Scientist: A methionine on a helix of the target, an antibiotic biosynthesis monooxygenase family protein from Rhodobacterales, faces our 94-residue minibinder.

The target is: MTKAAEIVTFRLKPEATPDAFRAAMDTMQPFVDRHGGVISRTLSCDDTGLWTDHILWESLEAAQSLAAQFMEAPETQAARDLIDGPTVEMRHAMVHMQKG

The starting binder is: SLEEELKEALKEAVEKASKVDAEKLSSDEAEAALFVLMVFAKQYAHASGDKEIKKIADDAQRFLFEGEYKKLSAEEFQKKFKETLEALKKYLAQ

Modelled complex:
């Protein structure tokens, strides 16, 4: 089964704080766990305030399946409320090497 | 190829959406249906670099996430869902 990377970048709304956003991402975790298929997830933010959610998936299909359910999962609401939606970009890639 | 897989995923999402009676969707259901189209269009737009599909995806994205100061009706979400679906069907048929 070919692993896939999903890379999502976004900014937060002006009123959001990093602490509030991290709490919202923790609230999402039960949905992510229930869906399954995530190998690892790293959330980062650069000095300009651009957040990156880097997800390593067991398969591209798993990533697409979660995306199709994302809006309807109540656990995602808190994060959706803090993200500046028009700034969201996403890309996918097949994994060629993973160390660490 | 990844681009081909993402295009096929978009085609499948459009096909499923085409079977939905938009006028029977609640506001939340119509919003969720539009979100699915936006996501699959956006990921294919990135993979392909195709500006036409990117414009369709970005338009849906702006609708879904801008205008927090506006309250939108079920009919407004249904209309945007139908418009986005038709734009995607036209794009895919070329």
């Amino acid at each position: 089964m070919t692993k896939a990377a999903e890379i999502v970048t976004f900014r937060l709304k002006p009123e959001a704080t990093p602490d509030a956003f991290r709490a919202a991402m923790d609230t999402m975790q039960p949905f992510v766990d229930r869906h399954g298929g995530v190998i690892s997830r790293t959330l980062s933010c650069d000095d300009t305030g651009l957040w990156t959610d880097h997800i390593l998936w067991e398969s591209l299909e798993a990533a697409q399946s979660l995306a199709a359910q994302f809006m309807e999962a109540p656990e995602t609401q808190a994060a959706r409320d803090l993200i500046d939606g028009p700034t969201v970009e996403m890309r996918h890639a097949m994994v060629h090497m993973q160390k660490g | 190829s990844l681009e081909e897989e993402l295009k096929e995923a978009l085609k499948e999402a459009v096909e499923k959406a085409s079977k939905v009676d938009a006028e029977k969707l609640s506001s939340d259901e119509a919003e969720a249906a539009l979100f699915v189209l936006m996501v699959f269009a956006k990921q294919y737009a990135h993979a392909s670099g195709d500006k036409e599909i990117k414009k369709i995806a970005d338009d849906a994205q702006r609708f879904l996430f801008e205008g927090e100061y506006k309250k939108l009706s079920a009919e407004e979400f249904q209309k945007k869902f139908k418009e986005t679906l038709e734009a995607l069907k036209k794009y895919l048929a070329q």

Colleague: Nothing here comes from an assay; structures and binding effects alike are predictions. Each trial changes the incumbent, the best design so far, and only improvements carry forward.

Scientist: Binder loop residues Y69 and L72 have no lasting target contact. Y69E with L72K: good idea or bad idea?

Colleague: Good idea; predicted affinity rises sharply, making this the incumbent. Neither new residue engages the target, so contacts don't explain the gain.

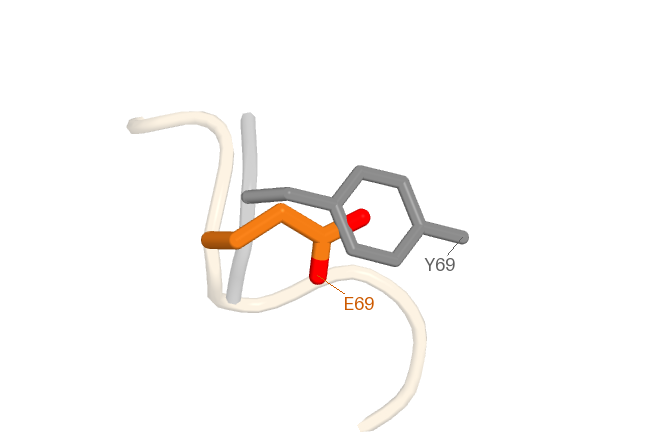
Y69E, with the old side chain gray and the new orange; target residues, blue elsewhere, are too distant to draw. Here and below, any dashes link polar atoms that lie close in one sampled model; some don't hold up in repeat predictions, and the text doesn't count them.

Scientist: V36, in helix 2, rests on target A68, and loop residue E66 on target P86. Is V36I with E66P an upgrade?

Colleague: No, a large predicted downgrade. I36 still meets target A68, while P66 only grazes target P86. Extra bulk or proline's rigid backbone may disturb the fit.

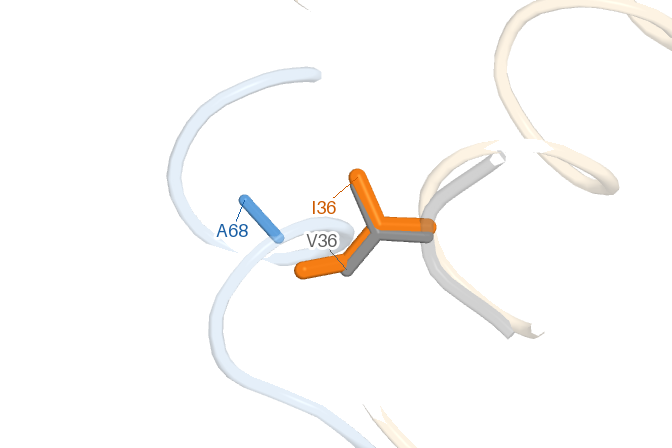
V36I beside target A68.

Scientist: L6, in helix 1, lies against target L60. Is L6S, with E66L beside target P86, a gain-of-affinity change?

Colleague: No, it greatly reduces predicted affinity. Neither replacement holds a target contact. Serine probably leaves the target's greasy L60 less covered, though either change could be responsible.

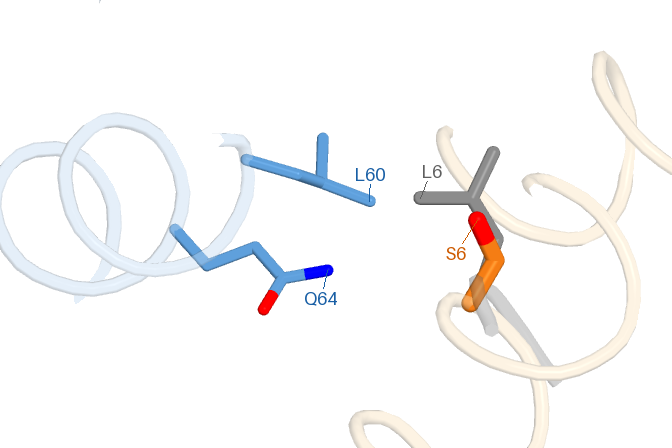
L6S with target L60 and Q64.

Scientist: In helix 2, E31 grazes target M71, and A32 meets target M71 and E72. Might E31H with A32E make a weaker binder?

Colleague: Yes, much weaker in the model. H31 settles against target M71, but E32 loses that contact and brings negative charge beside target E72, suggesting repulsion.

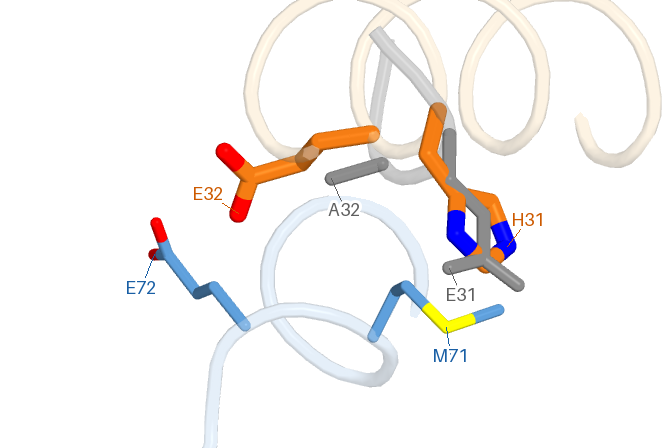
A32E and E31H near target M71 and E72.

Scientist: Helix 1's L2 touches target L60, H92, A93 and M94; helix 2's F35 touches target F70 and M71. Tell me what L2M, A32Q and F35Y do to affinity.

Colleague: They are predicted to lower it. All three keep their partners, and Q32 adds hydrogen bonds to the target backbone, though binder V39 leaves target M90. The contacts offer no clear explanation.

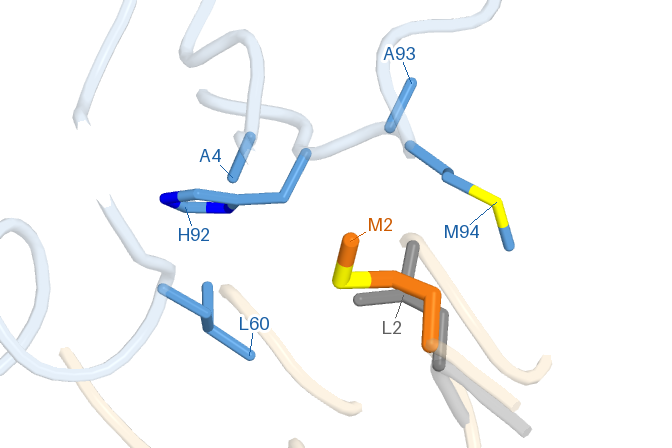
L2M among target L60, H92, A93 and M94.

Scientist: Helix 1's A9 skims target Q64. In helix 2, Q43 meets target M90 and H92, and H46 meets target R91. A9G, Q43M and H46N: good idea or bad?

Colleague: Good idea; computed affinity rises, and all three join the incumbent. G9 still skims target Q64, M43 lies against target Q64 and H92, and N46 hydrogen-bonds to the backbone of target M90. Flexible nonpolar packing and that bond plausibly help, but their effects aren't separated.

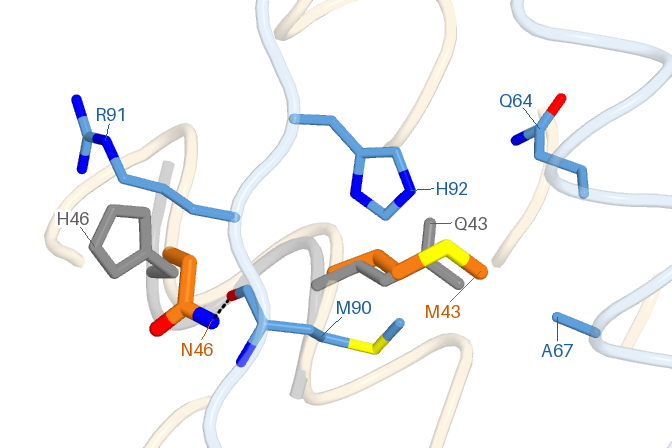
Q43M and H46N with target Q64, M90, R91 and H92.

Scientist: Helix 1's E5 touches target L60, N46 has that backbone bond, and E66 now grazes target P86. Are E5D, N46D and E66D an upgrade?

Colleague: More of a predicted sidegrade, so the incumbent stays. D46 trades the bond for a salt bridge to target R91, while D5 and D66 only brush the target. Gains and losses may cancel.

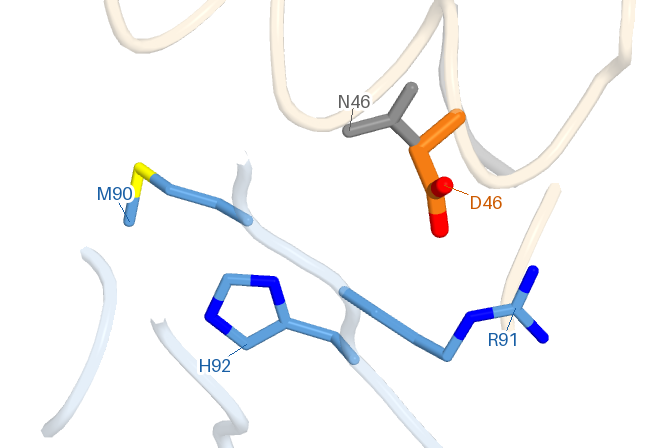
N46D beside target M90, R91 and H92.

Scientist: A32 still meets target M71 and E72; helix 3's I53 has no regular target partner. Do A32I and I53L gain affinity?

Colleague: Yes, predicted affinity improves, and both enter the incumbent. I32 keeps the same partners, perhaps covering the methionine better with a larger nonpolar side chain. L53 stays off the target but could contribute indirectly: neighboring binder K54 gains a salt bridge to target E89.

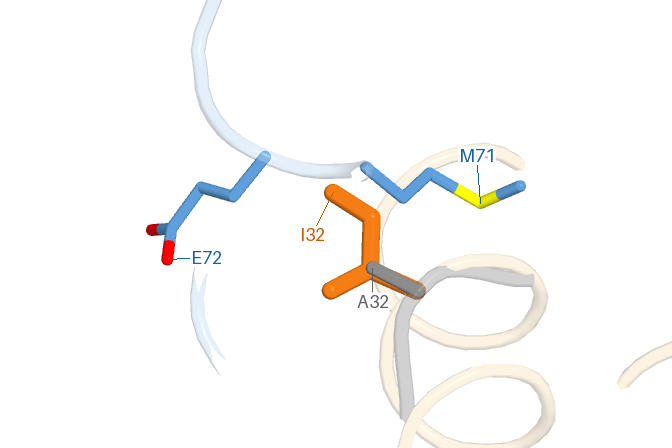
A32I against target M71 and E72.

Scientist: E5 contacts target L60 and Q64, while helix 3's Q61 hydrogen-bonds to the target backbone at G85, P86 and V88. I wonder whether E5W with Q61W weakens binding.

Colleague: Yes, severely, by prediction. The model cannot place this binder reliably, so new contacts are unknown. Tryptophan probably cannot reproduce glutamine's hydrogen bonds.

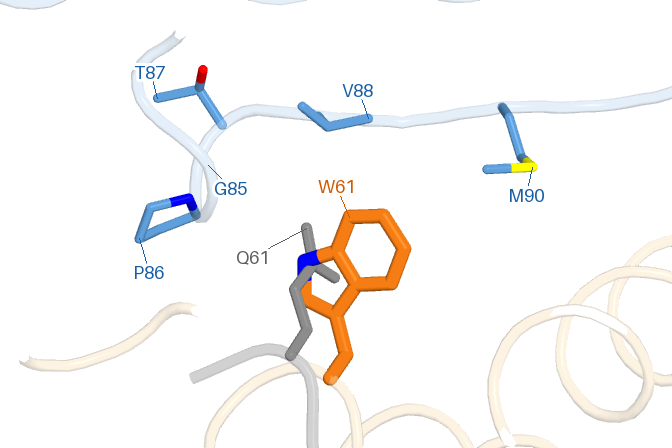
Q61W with target G85, P86 and V88.

Scientist: F35 spans target F70 and M71, and loop residue E68 forms a salt bridge with target K13. Tell me what F35I with E68M does to affinity.

Colleague: It lowers modelled affinity steeply. I35 retains only target M71, and uncharged M68 loses the bridge. Both losses could matter.

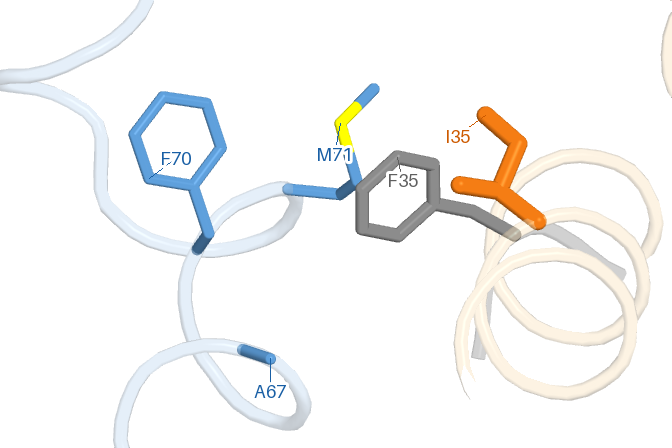
F35I near target A67, F70 and M71.

Scientist: Then F35L at that same patch, with V36T over target A68: good idea or bad?

Colleague: Bad idea; predicted binding drops sharply. L35 also misses target F70, and the more polar T36 hardly reaches target A68. Reaching that phenylalanine may take a large aromatic ring.

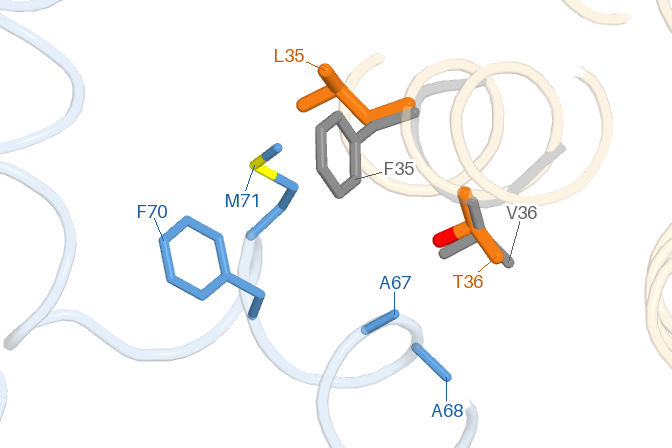
F35L and V36T with target A68, F70 and M71.

Scientist: V36 touches target A68, helix 2's F40 touches target Q64 and A68, and helix 3's F65 covers target M71, G85 and P86. Are V36F, F40M and F65Y an upgrade?

Colleague: No, a major computed downgrade. F36 adds target A67, but M40 loses target A68 and Y65 loses target M71. This closely fitted surface may resist reshaping.

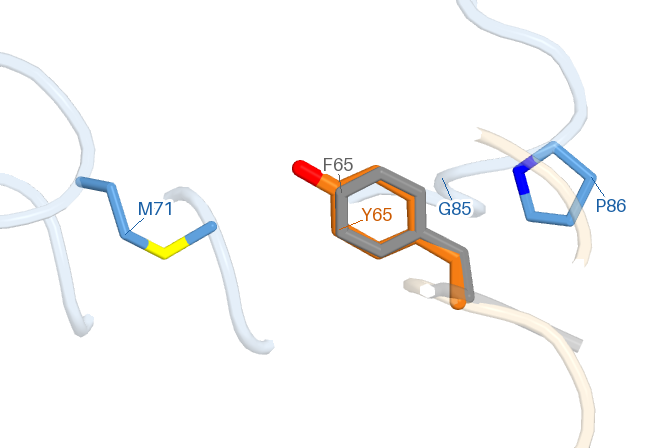
F65Y beside target M71, G85 and P86.

Scientist: Along helix 2, E31 touches target M71, K42 pairs with target E89, and M43 meets target Q64, M90 and H92. Do E31W, K42F and M43N gain affinity?

Colleague: No, expected affinity falls heavily, and no dependable binding arrangement emerges. Removing a charge pair and methionine's packing is a possible cause.

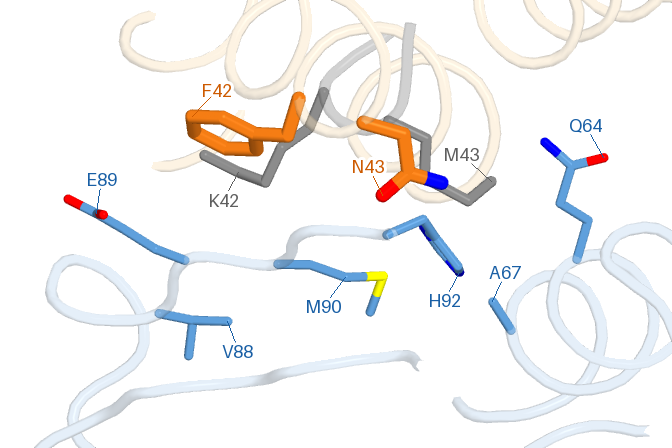
M43N and K42F with target Q64, E89, M90 and H92.

Scientist: F40 rests on target Q64 and A68, and Q61 grips the target backbone. Might F40P with Q61N make a weaker binder?

Colleague: Yes, far weaker in the prediction. P40 loses contact, and N61 merely brushes target G85 and P86. Proline probably distorts helix 2, and asparagine seems too short for those hydrogen bonds.

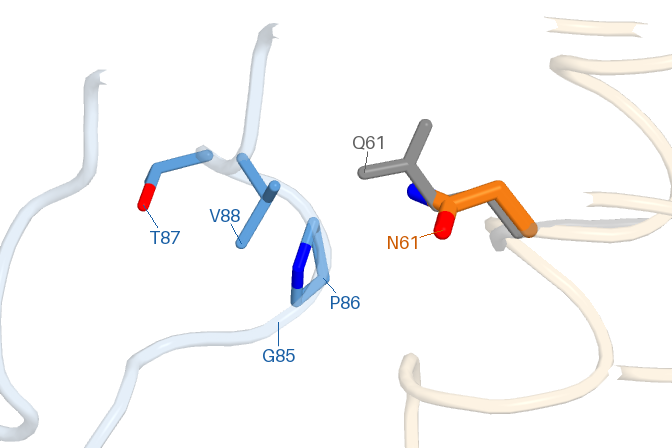
Q61N near target G85, P86 and V88.

Scientist: M43 lies on target Q64, M90 and H92, and E68 pairs with target K13. Tell me what M43R with E68N does to affinity.

Colleague: It greatly lowers predicted affinity. R43 hydrogen-bonds to the target backbone at A63 and Q64 but leaves M90, and N68 loses the salt bridge. The new bonds apparently cannot compensate.

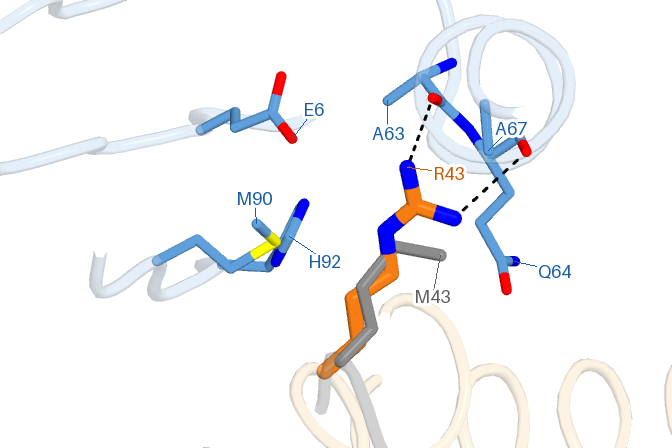
M43R with target A63, Q64, M90 and H92.

Scientist: At those same contacts, M43Y with E68S: good idea or bad?

Colleague: Bad idea; modelled binding drops. Y43 keeps methionine's partners, adds target A67 and hydrogen-bonds to target E6. S68 loses the bridge to target K13, which may outweigh those additions.

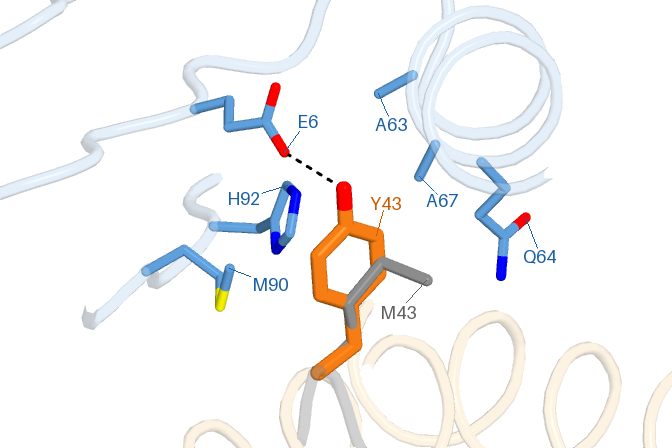
M43Y among target E6, Q64, A67, M90 and H92.

Scientist: Is M43S there an upgrade, with F65W over target M71, G85 and P86?

Colleague: No, a steep predicted downgrade. S43 hydrogen-bonds to target H92 but gives up the packing, and W65 exchanges target M71 for I83. Lost nonpolar coverage is a likely cost.

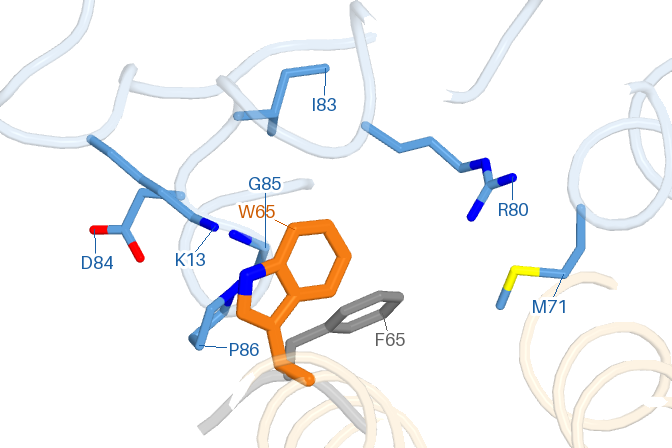
F65W with target M71, I83, G85 and P86.

Scientist: L6 touches target L60 and Q64, and F35 spans target F70 and M71. Do L6I and F35H gain affinity?

Colleague: No, they reduce computed affinity. I6 loses target Q64, and H35 loses target F70. Isoleucine's different branching and histidine's smaller, polar ring may both fit less well.

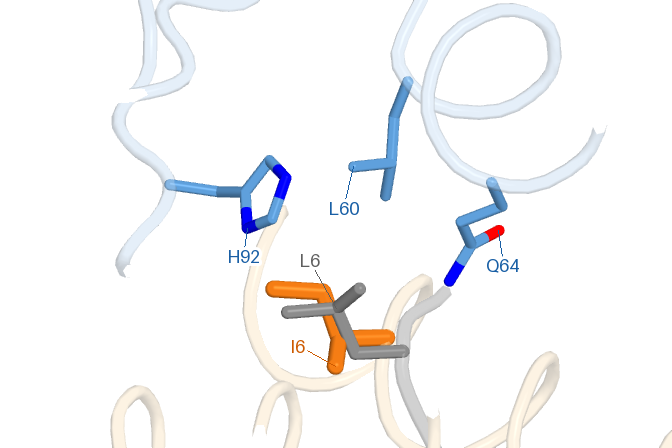
L6I near target L60, Q64 and H92.

Scientist: Which design comes out best overall?

Colleague: The one carrying A9G, A32I, Q43M, H46N, I53L, Y69E and L72K. It is predicted to bind far better than the start, with a confidently modelled interface.

Its sequence is: SLEEELKEGLKEAVEKASKVDAEKLSSDEAEIALFVLMVFAKMYANASGDKELKKIADDAQRFLFEGEEKKKSAEEFQKKFKETLEALKKYLAQ

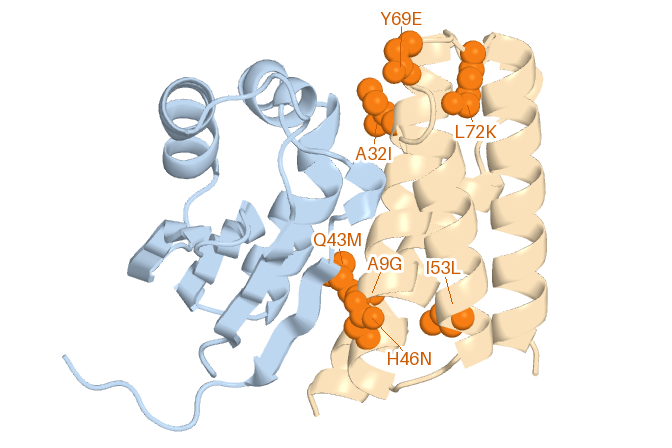
The final complex, with the target pale blue, the binder pale orange and changed side chains as orange spheres.

Scientist: So what does this target want from a binder?

Colleague: The predictions favor a nonpolar center along helix 2: I32 and aromatic F35 around target M71, compact V36 and V39 over target A68 and A67, F40 by target Q64, and flexible M43 against target M90 and H92. Binder L2 and L6 cover target L60, while binder F65 links target M71 and P86.

Around that center, they favor amides at binder 46 and 61 that reach the target backbone, positive K42 and K54 for target E89, and negative E68 for target K13. They also favor binder E69 with K72, for reasons the contacts leave open.

Because changes came in groups, each preference is an inference. The predictions argue against negative charge beside target E72, proline within helix 2, shortening binder 35, 43 or 61, enlarging binder 36 or 65, and giving up packing or salt bridges for extra hydrogen bonds.